Tuning a helical minibinder for a Prevotella DUF3127 protein

The starting design is an 84-residue minibinder that lays its second and third helices across the strands and loops of its target, a DUF3127 domain-containing protein from an unclassified Prevotella. All structures and binding effects here are computed, not measured, and reflect how a structure prediction model judges the interface.

Target: MKNIFRVVNQSAVVNIQRQDGTQTQKCQLVMQEMGGKYENCFVATLLGNLAQMKLAQNDLVYAVLRFTARDYNGQTYMDCMVQDIVKLTEGSIF

Starting design: SYLFRMKMRSFMRKARIRIRFYRRLNRENRREVLDILLDMIRGMAREMRENPASREDRRQYRRAKRQLNRLLEEYEEEEEEENQ

Predicted complex (target, then binder):
């Protein structure tokens, strides 16, 4: 899924351990599809170098989202990951 | 990088044609133009993240982004007018 979003907020960055024992960074990005306050709002995960982006409230972004479903203990969970993102708000290359 | 410059040339060709017809399109087709051009901007940004870009390449990229941001501003203003 690709769309234009307004950033609502970005969580603090945390370190996490990969399966191979190496570390990477993670944060969560809350953003709303462009078009106003009644548009869909998503919580998506930024990993690695993408987690280091500095995104402020009301920044415009163009993002590629991946949704996956997983089963755990008889319950199904959905994950939303940012595969790629570019900051559109002025003054940023990325 | 050579790949970035290829992407920039492709962007400029496709943007010139689409921007020329943009105001004649209905709202759905205007959004499609924005989505196409934004995806190309994303590809160029990714290329610059992976490979160093020259000062000229960065300047051209910023110009392309500014042009696209102007179309986005117009698109958002139209939405506000329709929702009044």
């Amino acid at each position: 899924m690709k769309n234009i979003f307004r950033v609502v907020n970005q969580s603090a960055v945390v370190n996490i351990q990969r399966q191979d024992g190496t570390q990477t960074q993670k944060c969560q990005l809350v953003m709303q599809e462009m078009g106003g306050k009644y548009e869909n709002c998503f919580v998506a995960t930024l990993l690695g170098n993408l987690a280091q982006m500095k995104l402020a409230q009301n920044d415009l972004v163009y993002a590629v989202l991946r949704f996956t479903a997983r089963d755990y203990n008889g319950q199904t969970y959905m994950d939303c990951m940012v595969q790629d993102i570019v900051k559109l708000t002025e003054g940023s290359i990325f | 990088s050579y790949l970035f410059r290829m992407k920039m040339r492709s962007f400029m060709r496709k943007a010139r044609i689409r921007i020329r017809f943009y105001r004649r399109l209905n709202r759905e087709n205007r959004r499609e133009v924005l989505d196409i051009l934004l995806d190309m901007i994303r590809g160029m940004a990714r290329e610059m993240r992976e490979n160093p870009a020259s000062r000229e390449d960065r300047r051209q990229y910023r110009r392309a982004k500014r042009q696209l941001n102007r179309l986005l501003e117009e698109y958002e203003e139209e939405e506000e007018e329709e929702n009044q």

On the binder's helix 2, L38 rests against target I4, Y62 and L88, while R42 and R49 form salt bridges with target D84. On helix 3, Y61, K65 and N69 hydrogen-bond to the backbone near the target's C-terminus, and Y75 and E76 lie against target M34. Each trial changes a binder residue in the baseline, meaning the best design so far, and is compared with it.

What does I41F do on helix 2?

Result: Predicted affinity falls sharply. The isoleucine only grazes target V86, and with phenylalanine the binder cannot be placed reliably. The ring may need more room than this spot offers, and I41 stays.

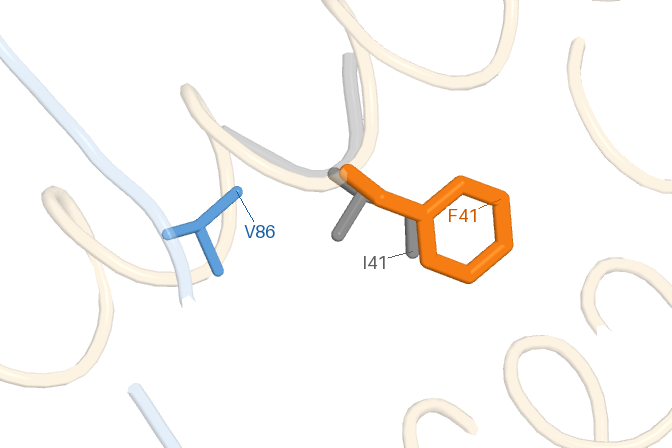
I41F laid onto the earlier design's pose near target V86, with the old side chain gray, the new one orange and target residues blue. These views use one predicted model apiece and draw its polar contacts as dashes; the text goes by what most predictions agree on, which may be fewer bonds.

How does E76D, on helix 3, fare?

Result: The change is computed to be unfavorable and is dropped. Glutamate forms a salt bridge with target R6 and leans on target M34, whereas the variant's position is uncertain. Aspartate keeps the charge but is one carbon shorter, so reach probably matters.

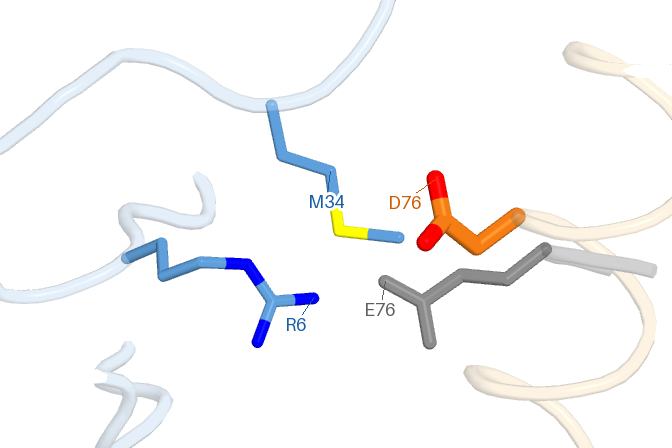
E76D beside target R6 and M34.

What happens with R31Y on helix 2?

Result: It is expected to reduce affinity greatly, so R31 remains. Arginine hydrogen-bonds to target N3, and the tyrosine version has no well-defined binding mode. A stiff ring may be unable to reproduce the bond made by a long, flexible donor.

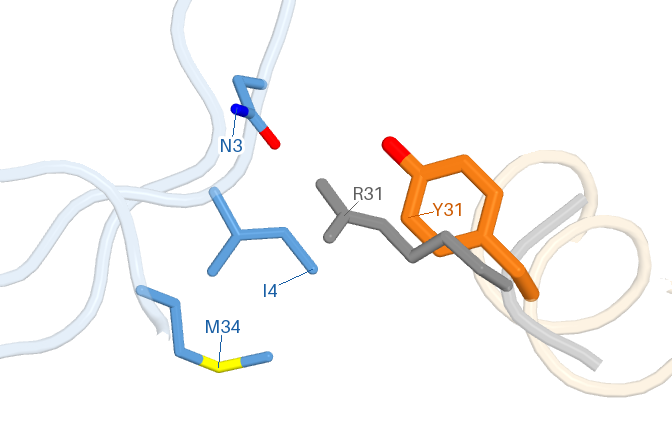
R31Y with target N3, I4 and M34.

Further along helix 2, what is the effect of R49A?

Result: Predicted affinity drops steeply, and the baseline stands. Arginine pairs with target D84 and lies against target F94. Alanine has neither the charge nor the length for those jobs, which plausibly explains why no dependable complex emerges.

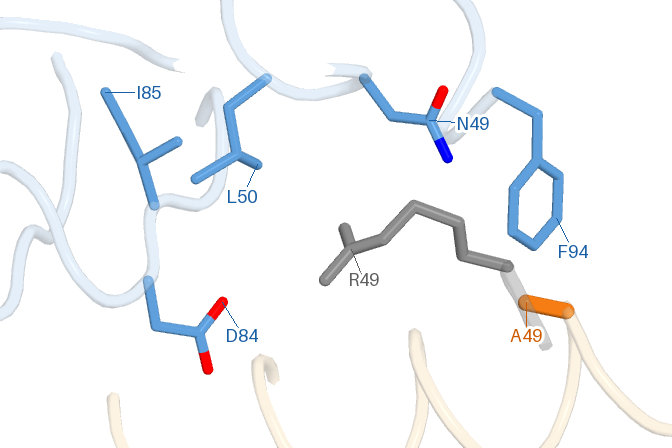
R49A near target D84, I85 and F94.

What does K65Y do in the middle of helix 3?

Result: It is computed to be strongly unfavorable and is set aside. Lysine hydrogen-bonds to the backbone of target K87 and S92 while resting on target L88. The variant's placement is unresolved, perhaps because tyrosine cannot span those backbone sites as a flexible amine can.

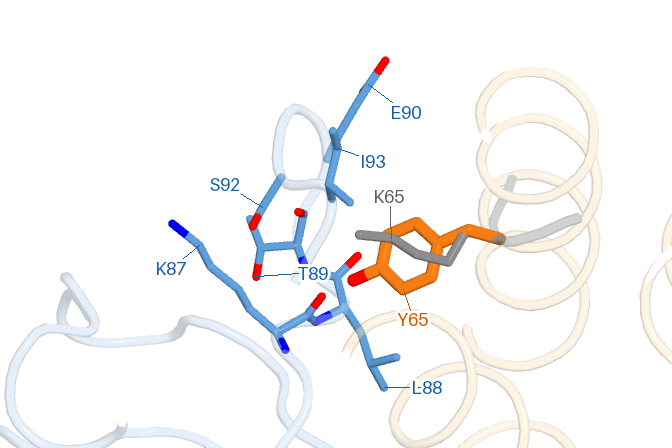
K65Y overlaid on the earlier design's pose, with target K87, L88 and S92.

How does the design respond to D35I on helix 2?

Result: Predicted affinity is essentially unchanged, so D35 stays. Aspartate skims target Y62, and isoleucine brushes target N3, I4 and Y62. Elsewhere, binder D39 gains a hydrogen bond to target Y62 and binder L72 meets target I4 and L60, while binder A45 leaves target V86. New contacts alone do not guarantee a better prediction.

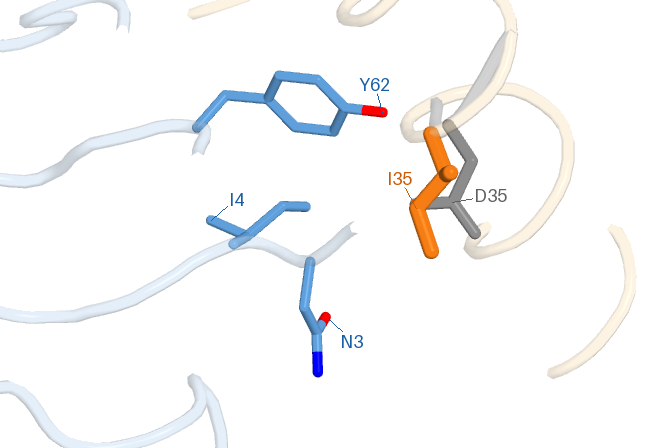
D35I alongside target N3, I4 and Y62.

What about R58P on helix 3?

Result: The change is computed to be neutral and is not adopted. Arginine touches target I93, while proline has no consistent partner. That contact seems dispensable, and the position early in the helix may make proline tolerable.

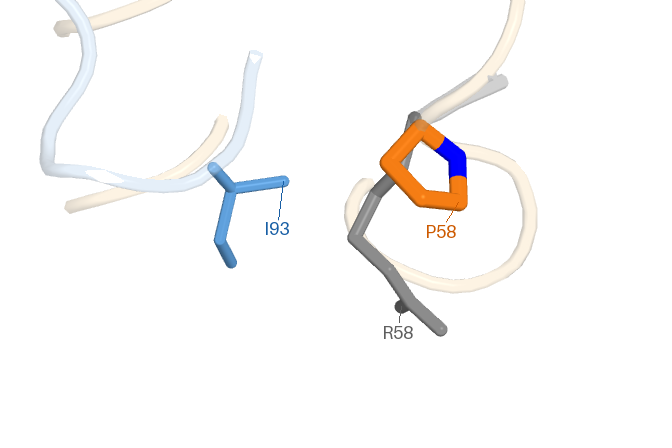
R58P next to target I93.

Back on helix 2, what does I41K do?

Result: It is expected to reduce affinity, and isoleucine is kept. Its light contact with target V86 gives way to an uncertain binding position. Lysine's length and charge may both be awkward beside a nonpolar valine.

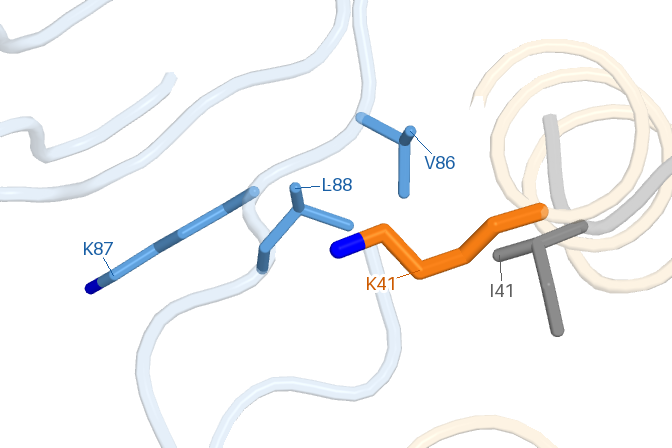
I41K laid onto the earlier design's pose, near target V86, K87 and L88.

How does D35P fare on the same helix?

Result: Predicted affinity falls, leaving the baseline as it is. Aspartate hardly contacts target Y62, yet the proline variant has no reliable placement. Since isoleucine is tolerated here, the likely problem is the backbone: proline lacks the amide hydrogen a helix uses for bonding.

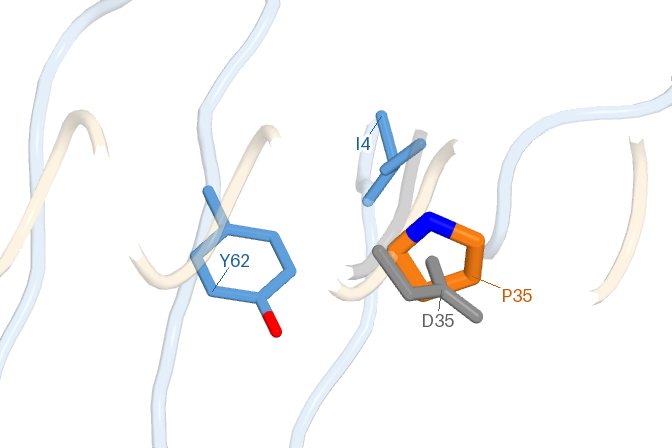
D35P overlaid on the earlier design's pose, with target I4 and Y62.

What comes of N69V on helix 3?

Result: It is expected to enhance affinity and joins the baseline. Asparagine's hydrogen bond to the backbone of target L88 is replaced by valine packing against that residue. Binder D39 also gains a hydrogen bond to target Y62, and binder L72 reaches target L60. A nonpolar side chain appears to suit this leucine-lined patch better.

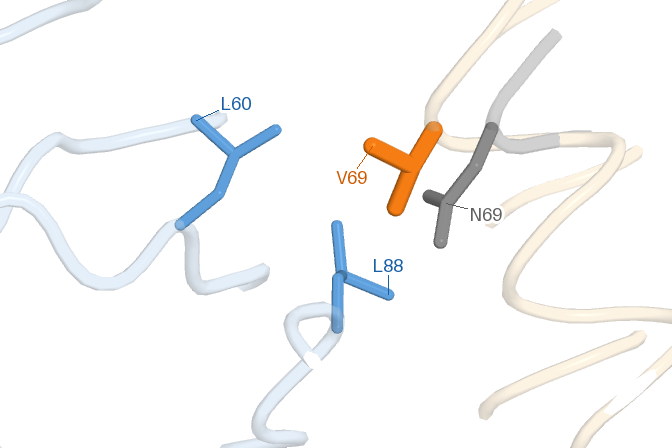
N69V with target L60 and L88.

What does L38M do on helix 2?

Result: The change is computed to be highly unfavorable and is discarded. Leucine sits against target I4, Y62 and L88, but methionine yields no clear arrangement of the complex. Both are hydrophobic, so the longer chain may simply fit poorly.

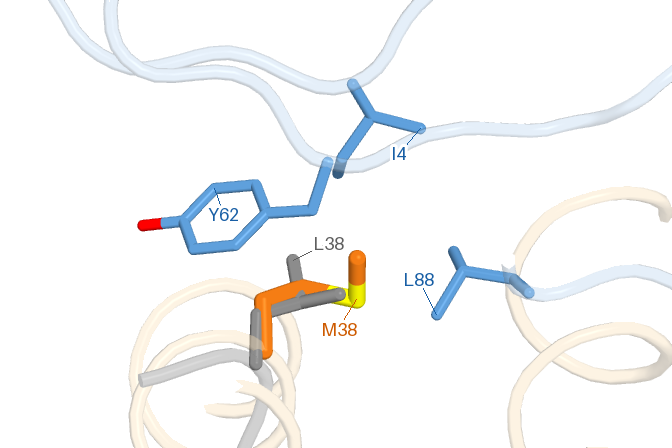
L38M among target I4, Y62 and L88.

How does R49K, also on helix 2, compare?

Result: Predicted affinity declines, so arginine stays. Lysine keeps the contact with target F94 but loses the salt bridge to target D84. Together with R49A, this suggests that the site needs arginine's reach and broad charged tip.

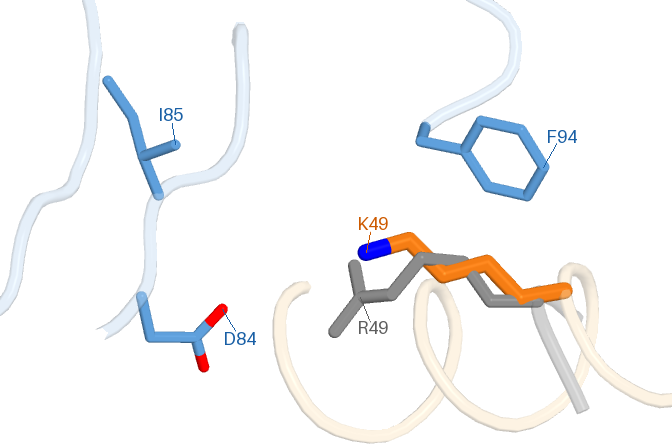
R49K beside target D84, I85 and F94.

What is the effect of Y75W, late in helix 3?

Result: Predicted affinity rises, and the baseline becomes N69V/Y75W. Both rings lie against target M34, so the contacts alone do not explain the gain. Tryptophan's larger face may cover the methionine more fully.

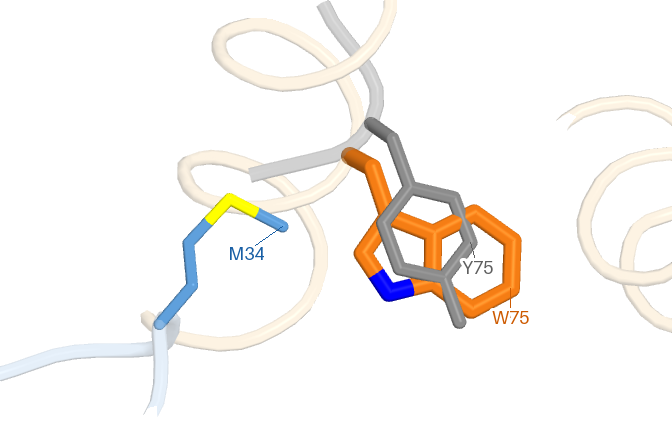
Y75W next to target M34.

One turn earlier, what happens with L72M?

Result: It is expected to reduce affinity severely and is not kept. In the baseline, leucine nestles among target I4, M34 and L60, while the methionine variant cannot be positioned with any certainty. Leucine's branched shape may match this patch better than a flexible, unbranched chain.

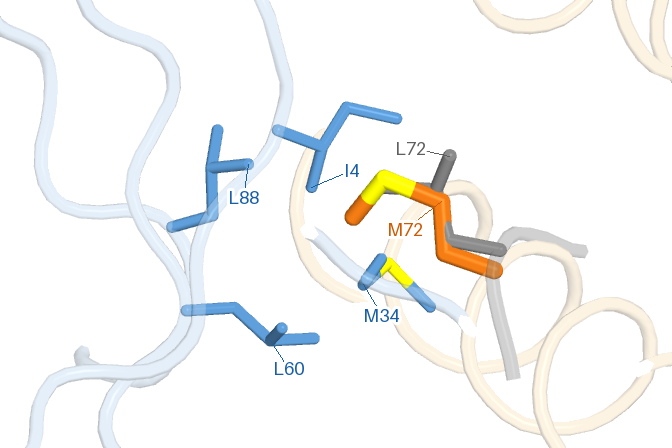
L72M with target I4, M34, L60 and L88.

And what does L72G do?

Result: This is computed to be very unfavorable too, so L72 remains. Glycine has no side chain to lay against target I4, M34 and L60, and no trustworthy pose appears. Lost packing and a floppier helix could both contribute.

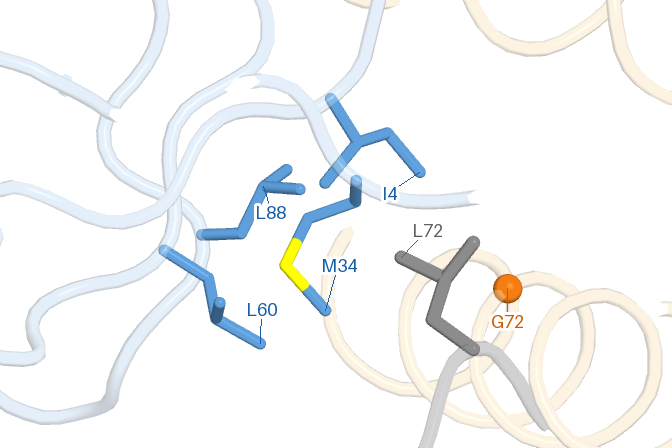
L72G near target I4, M34, L60 and L88.

How does L38A fare on helix 2?

Result: Predicted affinity rises sharply, making L38A/N69V/Y75W the baseline. Alanine keeps contact with target I4 and Y62 but gives up target L88. Binder I41, L68 and V69 gain packing against target V86, L88 and L60, respectively. Binder D39 loses its salt bridge to target K2, and binder E79 no longer sits near the like-charged target E39. The smaller side chain probably lets the helices settle closer, which also fits the L38M outcome.

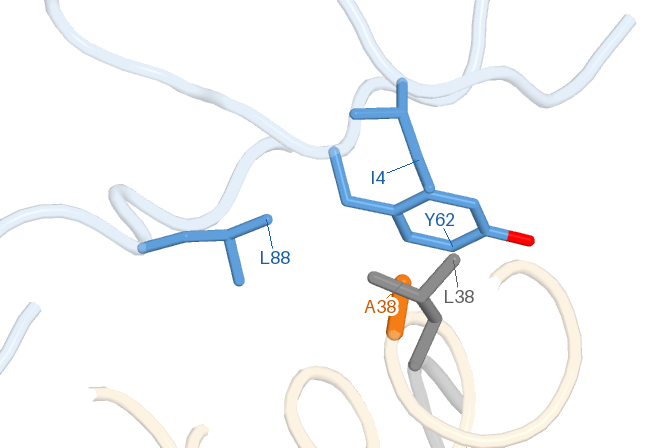
L38A among target I4, Y62 and L88.

What comes of R31F on helix 2?

Result: The change is expected to reduce affinity and is left out. Phenylalanine trades the hydrogen bond to target N3 for packing against target I4 and M34. Target G35 loses its contacts with binder E76, including a backbone hydrogen bond, and meets binder W75 and E79 instead. Binder V69 leaves target L60, and binder E79 again approaches target E39. As with R31Y, a ring seems a poor substitute for arginine's polar contact.

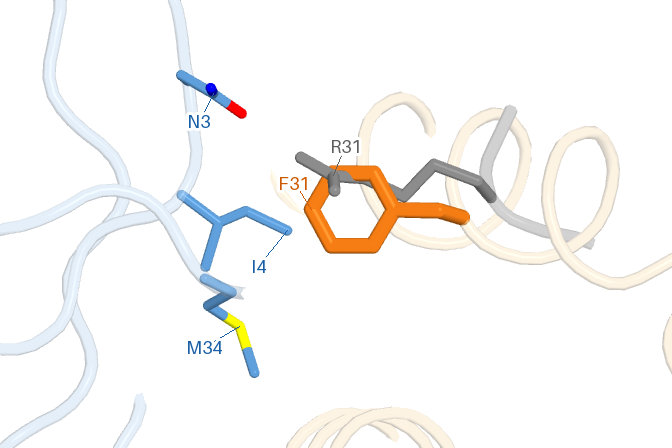
R31F with target N3, I4 and M34.

What does R42L do in the middle of helix 2?

Result: Predicted affinity holds about level, and R42 is retained. Leucine still touches target Y62, D84 and V86. It loses the target V64 contact and the D84 salt bridge, but removes a positive charge near target K2. Binder D39 regains its bridge to K2 and binder R49 hydrogen-bonds to the backbone of target I85, while binder E76 releases target G35. These gains and losses may cancel.

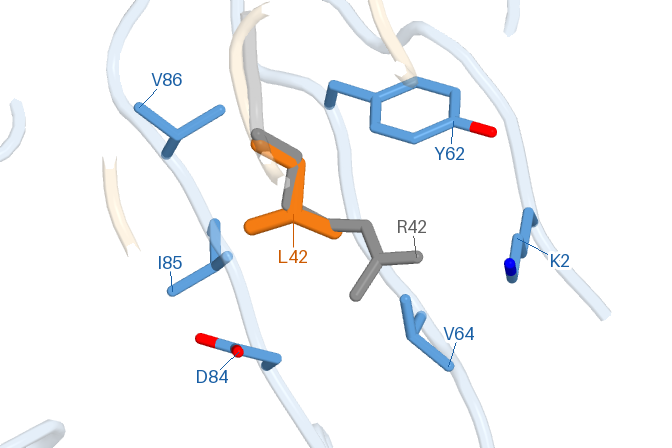
R42L near target K2, Y62, V64, D84 and V86.

The best design overall is L38A/N69V/Y75W, with a well-defined modelled interface and much higher predicted affinity than the start.

Final design: SYLFRMKMRSFMRKARIRIRFYRRLNRENRREVLDILADMIRGMAREMRENPASREDRRQYRRAKRQLVRLLEEWEEEEEEENQ

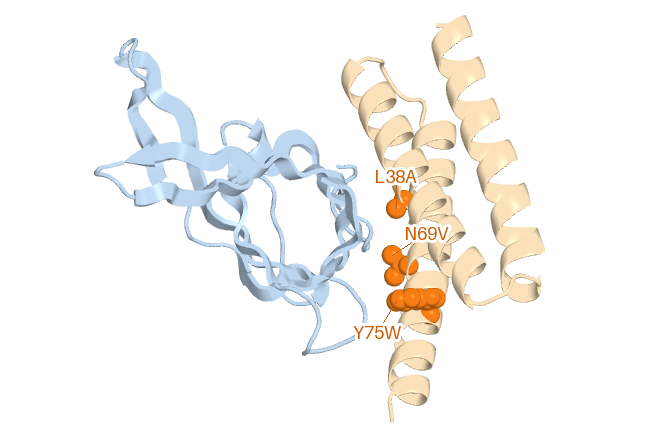
The final complex, with the target pale blue, the binder pale orange and the side chains of L38A/N69V/Y75W as orange spheres.

What does this target want from a binder? The predictions favor closely fitted nonpolar side chains over target I4, M34, L60, Y62, V86 and L88. On the binder, that means a small alanine at 38, branched aliphatic residues at 41, 69 and 72, and a broad aromatic ring at 75. Around this core, they favor long polar side chains: R31 for target N3, R49 for target D84, K65 for the backbone of target K87 and S92, and E76 for target R6.

Binder positions 35, 42 and 58 each tolerate a very different residue. The predictions argue against proline at 35, methionine at 38 or 72, glycine at 72, phenylalanine or lysine at 41, the aromatic replacements tried at 31 and 65, and shorter side chains at 49 or 76, even when the charge is preserved.